# Shaping a minibinder to the helices of a STAS domain

A phenylalanine, the second of an adjacent pair, marks this site on a STAS domain-containing protein from Nevskiaceae. Around it lies a mostly helical surface of leucines and alanines, edged with polar and charged residues.

Target sequence: MTAKTQLTGELTQQRVPELLTQIGTLAAATEIDLSGVTRTDSAGLALLLEISRRSHHRPVRFVRAPEQLRALAQFFGIAALLRLT

Starting minibinder, 93 residues: SIEDKIQELFEALREGDVDKIEEILDELEEVKKKNPQQKGKLKLLLSLALAKVMKMDDKKDKKRLEKKFKKILGDDFDEYKDFIEELEEESNN

In silico complex, binder last:
Amino acid sequence: MTAKTQLTGELTQQRVPELLTQIGTLAAATEIDLSGVTRTDSAGLALLLEISRRSHHRPVRFVRAPEQLRALAQFFGIAALLRLT
Amino acid sequence: SIEDKIQELFEALREGDVDKIEEILDELEEVKKKNPQQKGKLKLLLSLALAKVMKMDDKKDKKRLEKKFKKILGDDFDEYKDFIEELEEESNN
């Protein structure tokens, strides 16, 4: 089991198919570092929520989310729901 | 397109326009039936929309929209709802 991992680059709808192929590995992590994410849209946020859902028994911790991602999550009213730190 | 409809859905969610949200969800139910290959992507995006709906203050509007989500998500709906409710409890103001 991978204890820590990192997402980098764009977290967007164009990347959704790629990230879905990795979703099992992402949901198995204990922590996902978001400091390398350069841009996020609503599809990217939906991926983070799905990671949380698949790991609900031992929730993945999202750490170091960039301001753009946090602002977008606040814009949609889900920042607390994603437990962003 | 699915992308256009999802964007419309999130804008309606931001505005709190319950009638528009329902209209778009009805359209997305049809899109799901006609495009089974996109089912996984659609479910992913709808889970975010459901999370937003469940934070609504108006209990009538919330219940009204949850019925639409249940029709689209089927068996997955209860799992998503339970998960979102657990997160809301943990996130206390």

All structures and binding outcomes here are computed, and none has been tested by experiment.

At the start, the binder's helix 1 meets target Gln13, Ser42, Phe75 and Phe76. Helix 3 crosses the nonpolar middle of the site, and helix 5 forms salt bridges with target Arg53 and Arg83. Each variant is made from the best design so far and compared with it. All mutations are in the binder.

## 1. Leu44Val and Leu48Tyr

Is binding lost with Leu44Val and Leu48Tyr?

Prediction: Yes, binding declines. In helix 3, binder Leu44 rests on target Ala46, Leu47 and Glu50, and Leu48 on target Ser42, Leu45, Ala46 and Ile78. The variant has no reliable placement. Valine may be too short, or tyrosine too bulky and polar.

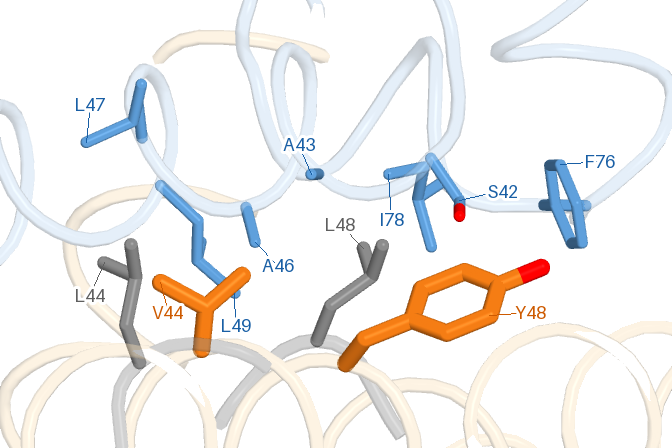
Leu44Val and Leu48Tyr, laid onto the earlier pose near target Ala46, Leu47 and Phe76, with old side chains gray, new ones orange and target residues blue. Here and below, any dashes link polar atoms that lie close in one sampled model; some don't hold up in repeat predictions, and the text doesn't count them.

## 2. Leu44Phe and Leu48Ala

Is binding to the target diminished in the Leu44Phe, Leu48Ala variant?

Prediction: Yes, diminished. Again the same two leucines are replaced, and the pose becomes uncertain. Alanine could leave a hollow at 48, or phenylalanine could crowd 44.

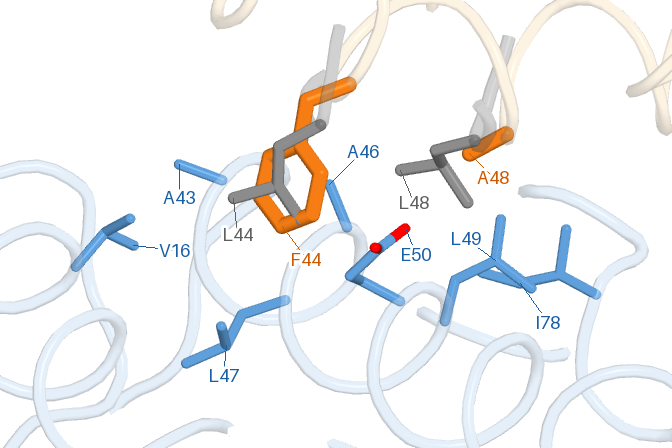
Leu44Phe and Leu48Ala near target Ala46, Leu47 and Ile78.

## 3. Leu45Trp and Lys55Ser

Claim: the Leu45Trp, Lys55Ser variant and the best design so far bind about equally. True or false?

Prediction: True, about equally. In helix 3, tryptophan touches only target Ala43, as leucine does, while serine gives up lysine's contact with target Gly77. Both positions seem peripheral, and neither mutation is kept.

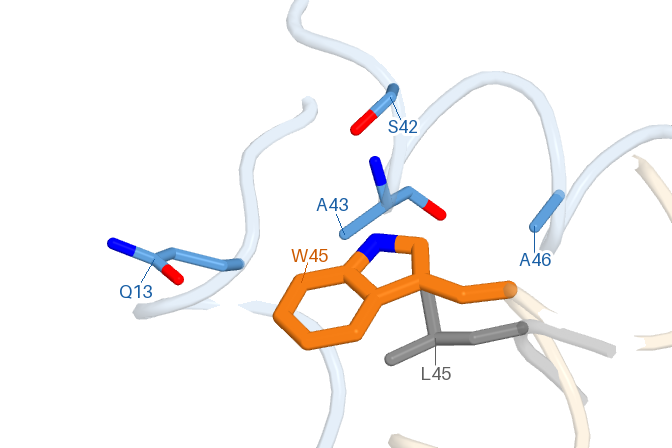
Leu45Trp beside target Ser42, Ala43 and Ala46.

## 4. Glu3Asn and Gly40Pro

Is binding lost with Glu3Asn and Gly40Pro?

Prediction: No, it's gained. In helix 1, Glu3 merely leans on target Gln13, whereas Asn3 adds a hydrogen bond. Proline grazes target Leu20, where glycine has no steady contact, and may stiffen its loop. Binder Leu44 also reaches target Val16. Either mutation could be responsible, and both carry forward.

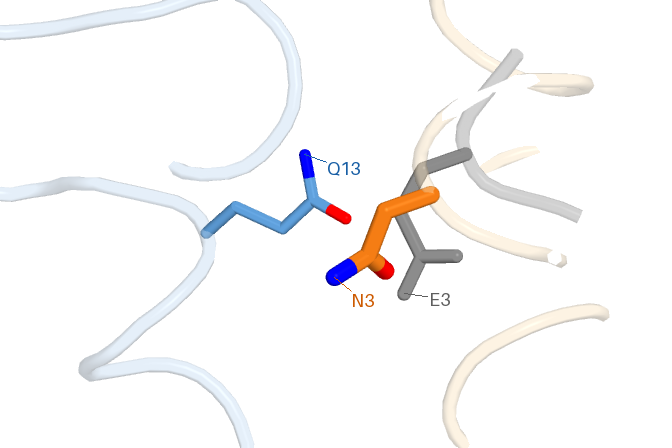
Glu3Asn beside target Gln13.

## 5. Arg14Lys and Ala51Leu

Is binding diminished in the Arg14Lys, Ala51Leu variant?

Prediction: Yes, diminished. Lysine keeps helix 1's contact with target Phe75. In helix 3, Leu51 presses on target Ile78, which alanine only brushes, and binder Tyr80 gains a hydrogen bond to target Glu50. These contacts do not explain the decline.

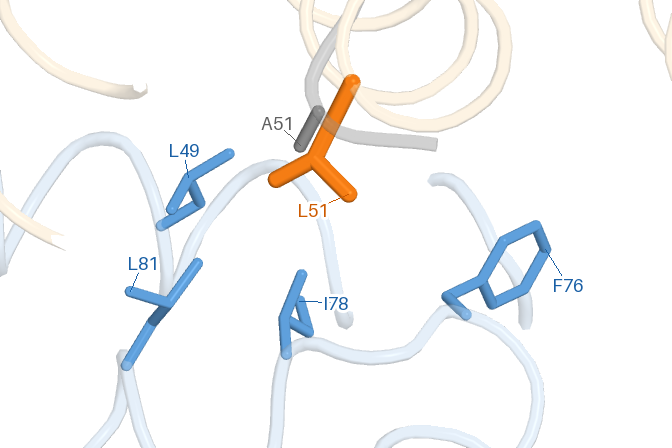
Ala51Leu among target Leu49, Phe76, Ile78 and Leu81.

## 6. Gln7Glu and Ser47Lys

Claim: the Gln7Glu, Ser47Lys variant and the best design so far bind about equally. True or false?

Prediction: True, about equally. In helix 1, Glu7 newly grazes target Ser42. In helix 3, Ser47 skims target Leu49, while lysine brings positive charge near target Arg53. Binder Tyr80 gains target Leu49, but contacts with target Gln13 and Val16 disappear. Small effects may cancel, and the variant is set aside.

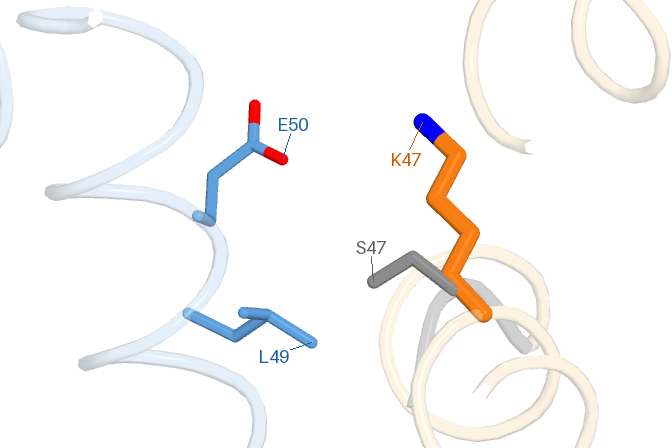
Ser47Lys near target Leu49 and Glu50.

## 7. Gln7Glu and Lys41Leu

Is binding lost with Gln7Glu and Lys41Leu?

Prediction: No, it's gained. Glu7 hydrogen-bonds to target Ser42, where glutamine has no steady contact. In helix 3, Leu41 touches target Gln13 as lysine does, but brings no charge to the nearby nonpolar patch. Binder Asn3 now bonds to Ser42 and has a backbone hydrogen bond with Gln13 in place of the earlier one, while binder Leu44 trades target Val16 for Leu20. Since Glu7 also appears in the neutral variant 6, its partner mutation probably matters. Both mutations carry forward.

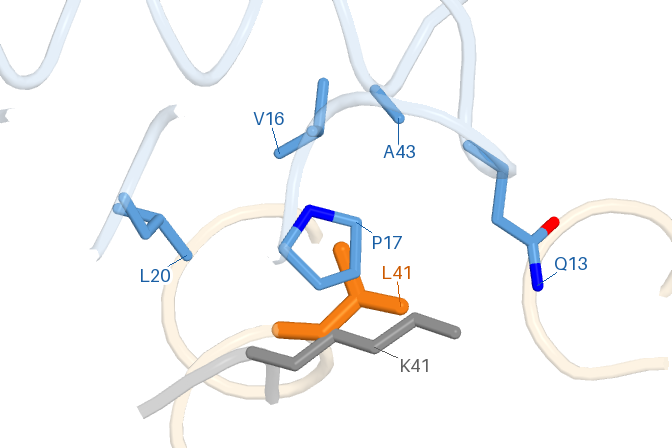
Lys41Leu near target Gln13, Val16 and Leu20.

## 8. Leu41Phe and Leu44Asp

Is binding diminished in the Leu41Phe, Leu44Asp variant?

Prediction: No; it is enhanced. The pose shifts, and Phe41 leaves target Gln13 to cover Val16, Leu20, Ala43, Ala46 and Leu47, taking over most of Leu44's nonpolar partners. Asp44 retains only target Glu50, a like charge, and the hydrogen bonds from binder Asn3 and Glu7 vanish. Burying the ring plausibly outweighs these costs, helped by added packing from binder Phe10, Leu48 and Lys52. Both mutations carry forward.

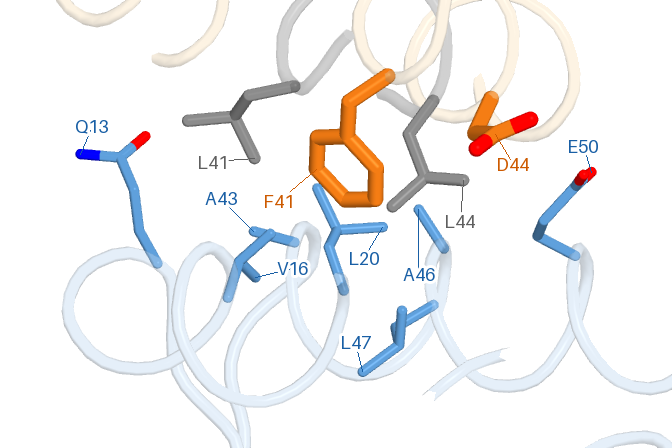
Leu41Phe and Leu44Asp against target Val16, Leu20, Leu47 and Glu50.

## 9. Arg14Lys and Lys52Leu

Claim: the Arg14Lys, Lys52Leu variant and the best design so far bind about equally. True or false?

Prediction: False; the variant binds far worse. No dependable pose emerges. Binder Arg14 normally lies against target Phe75, while Lys52, in helix 3, spans Phe75 and Phe76 and hydrogen-bonds to the Phe75 backbone. Leucine's side chain cannot make that bond, a plausible cost, though Arg14Lys may contribute.

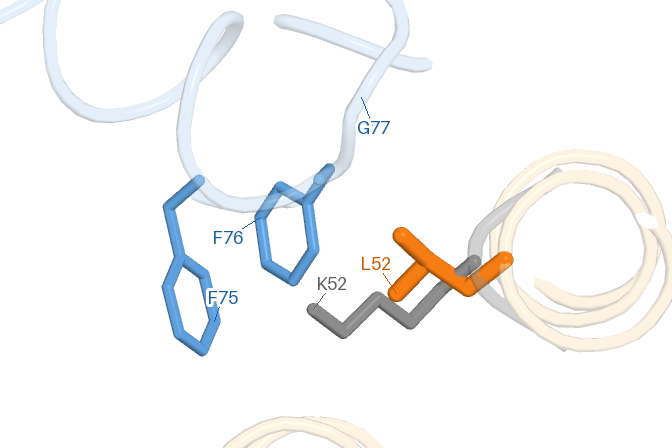
Lys52Leu near target Phe75, Phe76 and Gly77.

## 10. Leu48Phe and Leu87Met

Is binding lost with Leu48Phe and Leu87Met?

Prediction: Yes, binding declines steeply. The variant's position is unresolved. Binder Leu48 normally nestles among target Ser42, Leu45, Ala46 and Phe76, and Leu87, in helix 5, against target Ile78, Ala80 and Leu81. Both replacements remain nonpolar, so shape is the likelier problem.

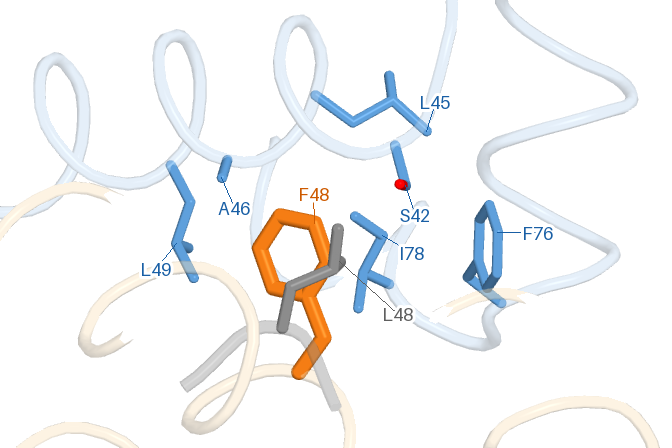
Leu48Phe among target Ser42, Leu45, Ala46 and Phe76.

## 11. Leu45Tyr and Leu87Tyr

Is binding diminished in the Leu45Tyr, Leu87Tyr variant?

Prediction: Yes, greatly diminished. Tyr45 keeps the contact with target Ala43. Tyr87 holds target Ala80 and Leu81 but loses Ile78, and binder Phe83 picks up Leu81. Because position 45 accepts tryptophan in variant 3, a poor fit at 87 seems the likelier cause.

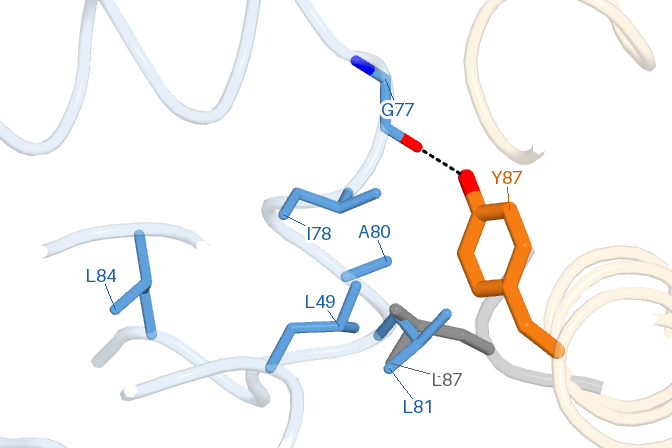
Leu87Tyr beside target Ile78, Ala80 and Leu81.

## 12. Phe41Leu and Phe83Leu

Claim: the Phe41Leu, Phe83Leu variant and the best design so far bind about equally. True or false?

Prediction: False; the variant binds far worse. It finds no convincing placement. One lost ring covers the patch around target Leu20, and the other, in helix 5, covers target Leu49, Ser52 and Arg53. Smaller leucines may underfill either spot.

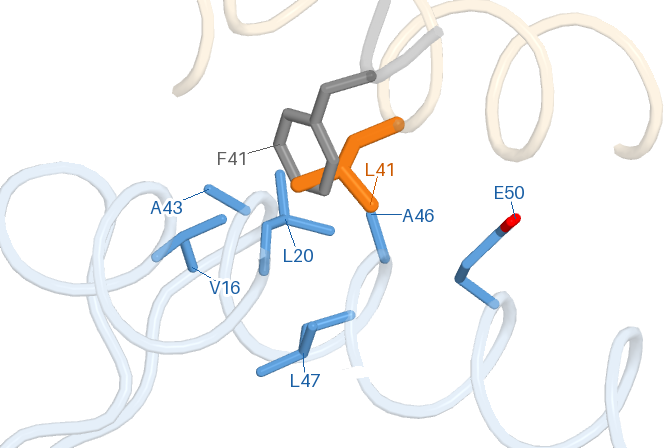
Phe41Leu near target Val16, Leu20, Ala46 and Leu47.

## 13. Asp44Pro and Lys52Arg

Is binding lost with Asp44Pro and Lys52Arg?

Prediction: No, it's gained. Proline still touches target Glu50, without aspartate's like charge. Arginine preserves lysine's backbone hydrogen bond and its packing across target Phe75 and Phe76. Binder Ser91 also gains target Ile78 and bonds to the backbone of Gly77 and Ala79. Relieved repulsion and arginine's broad, flat tip could each help. Both mutations carry forward.

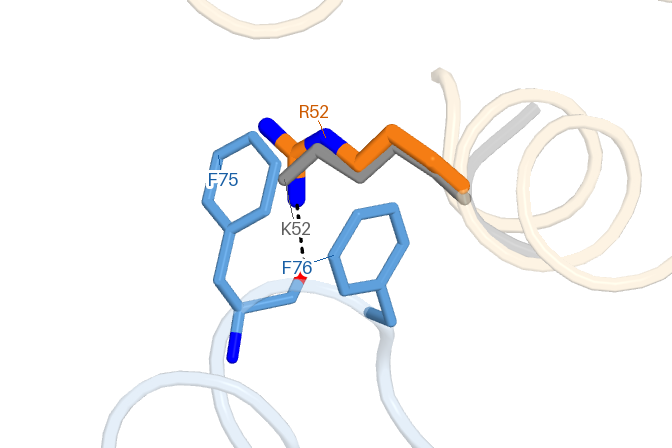
Lys52Arg against target Phe75 and Phe76.

## 14. Arg14Lys and Phe41Leu

Is binding diminished in the Arg14Lys, Phe41Leu variant?

Prediction: Yes, greatly diminished. Lys14 scarcely reaches target Phe75, and Leu41 keeps most of the ring's partners but misses target Leu47. Binder Pro44 and Leu45 gain target Ala46, and Lys55 bonds to the Phe75 backbone, apparently too little compensation. Each mutation also appears in earlier declines, never alone, so either may be costly.

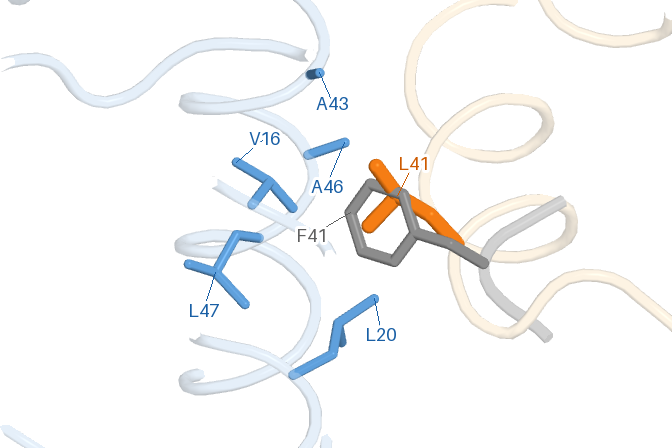
Phe41Leu against target Val16, Leu20, Ala43 and Leu47.

## 15. Pro44Leu and Ser47Lys

Claim: the Pro44Leu, Ser47Lys variant and the best design so far bind about equally. True or false?

Prediction: False; the variant binds far worse. Leu44 extends beyond target Glu50 to reclaim Leu20, Ala46 and Leu47, and binder Phe41 loses those same residues while gaining target Gln13. The two side chains seem to compete for one patch. Lys47 again approaches target Arg53, which may add repulsion.

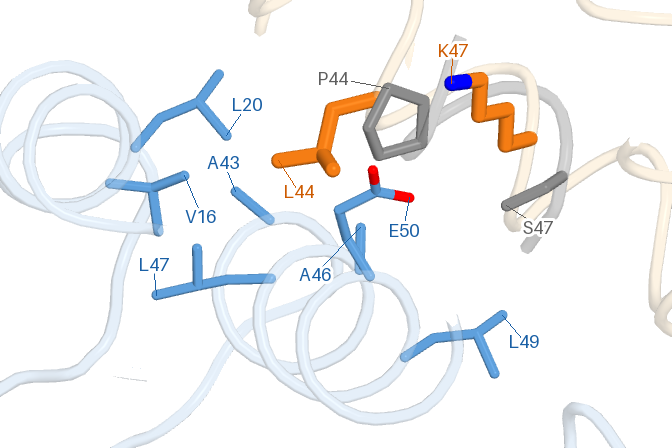
Pro44Leu and Ser47Lys near target Leu20, Leu47, Leu49 and Glu50.

## 16. Pro44Leu and Tyr80Thr

Is binding lost with Pro44Leu and Tyr80Thr?

Prediction: Yes, binding declines steeply. The pose shifts, and Leu44 again takes target Leu20, Ala46 and Leu47 from binder Phe41. In helix 5, threonine loses tyrosine's contact with target Arg53. The repeated displacement supports competition between 41 and 44, though losing tyrosine may also matter.

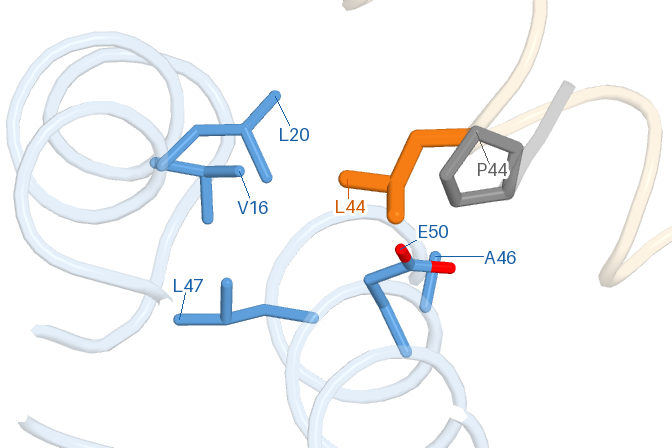
Pro44Leu against target Leu20, Ala46, Leu47 and Glu50.

## What this target wants

Variant 13 is the best overall, predicted to bind far better than the start, with a confidently modelled interface. Its net mutations are Glu3Asn, Gln7Glu, Gly40Pro, Lys41Phe, Leu44Pro and Lys52Arg.

Final sequence: SINDKIEELFEALREGDVDKIEEILDELEEVKKKNPQQKPFLKPLLSLALARVMKMDDKKDKKRLEKKFKKILGDDFDEYKDFIEELEEESNN

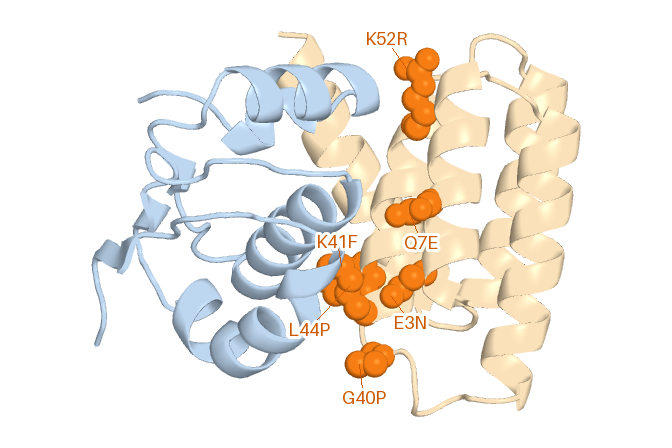
The whole final complex, with the target pale blue, the binder pale orange and side chains that differ from the start as orange spheres.

Because mutations come in pairs, each position's preference is an inference. In helix 3, the predictions favor phenylalanine at 41 over the target's Val16, Leu20 and Leu47 patch, with a compact, uncharged neighbor such as proline at 44. They favor leucine at 48 in the middle of the site, and a long hydrogen-bond donor at 52, arginine here, for the target's Phe75 backbone.

On the flanks, they favor keeping binder Arg14 against target Phe75, aromatic Tyr80 and Phe83 by target Arg53, and Leu87 against target Ile78. Binder Asn3 offers a small polar partner for target Gln13, and the unmutated Phe10 and Glu79 meet target Phe76 and Arg53.

The predictions argue against rings at binder positions 48 or 87, a smaller residue at 41, and leucine at 52. Once Phe41 is present, they also disfavor leucine at 44, which appears to push the ring off its patch.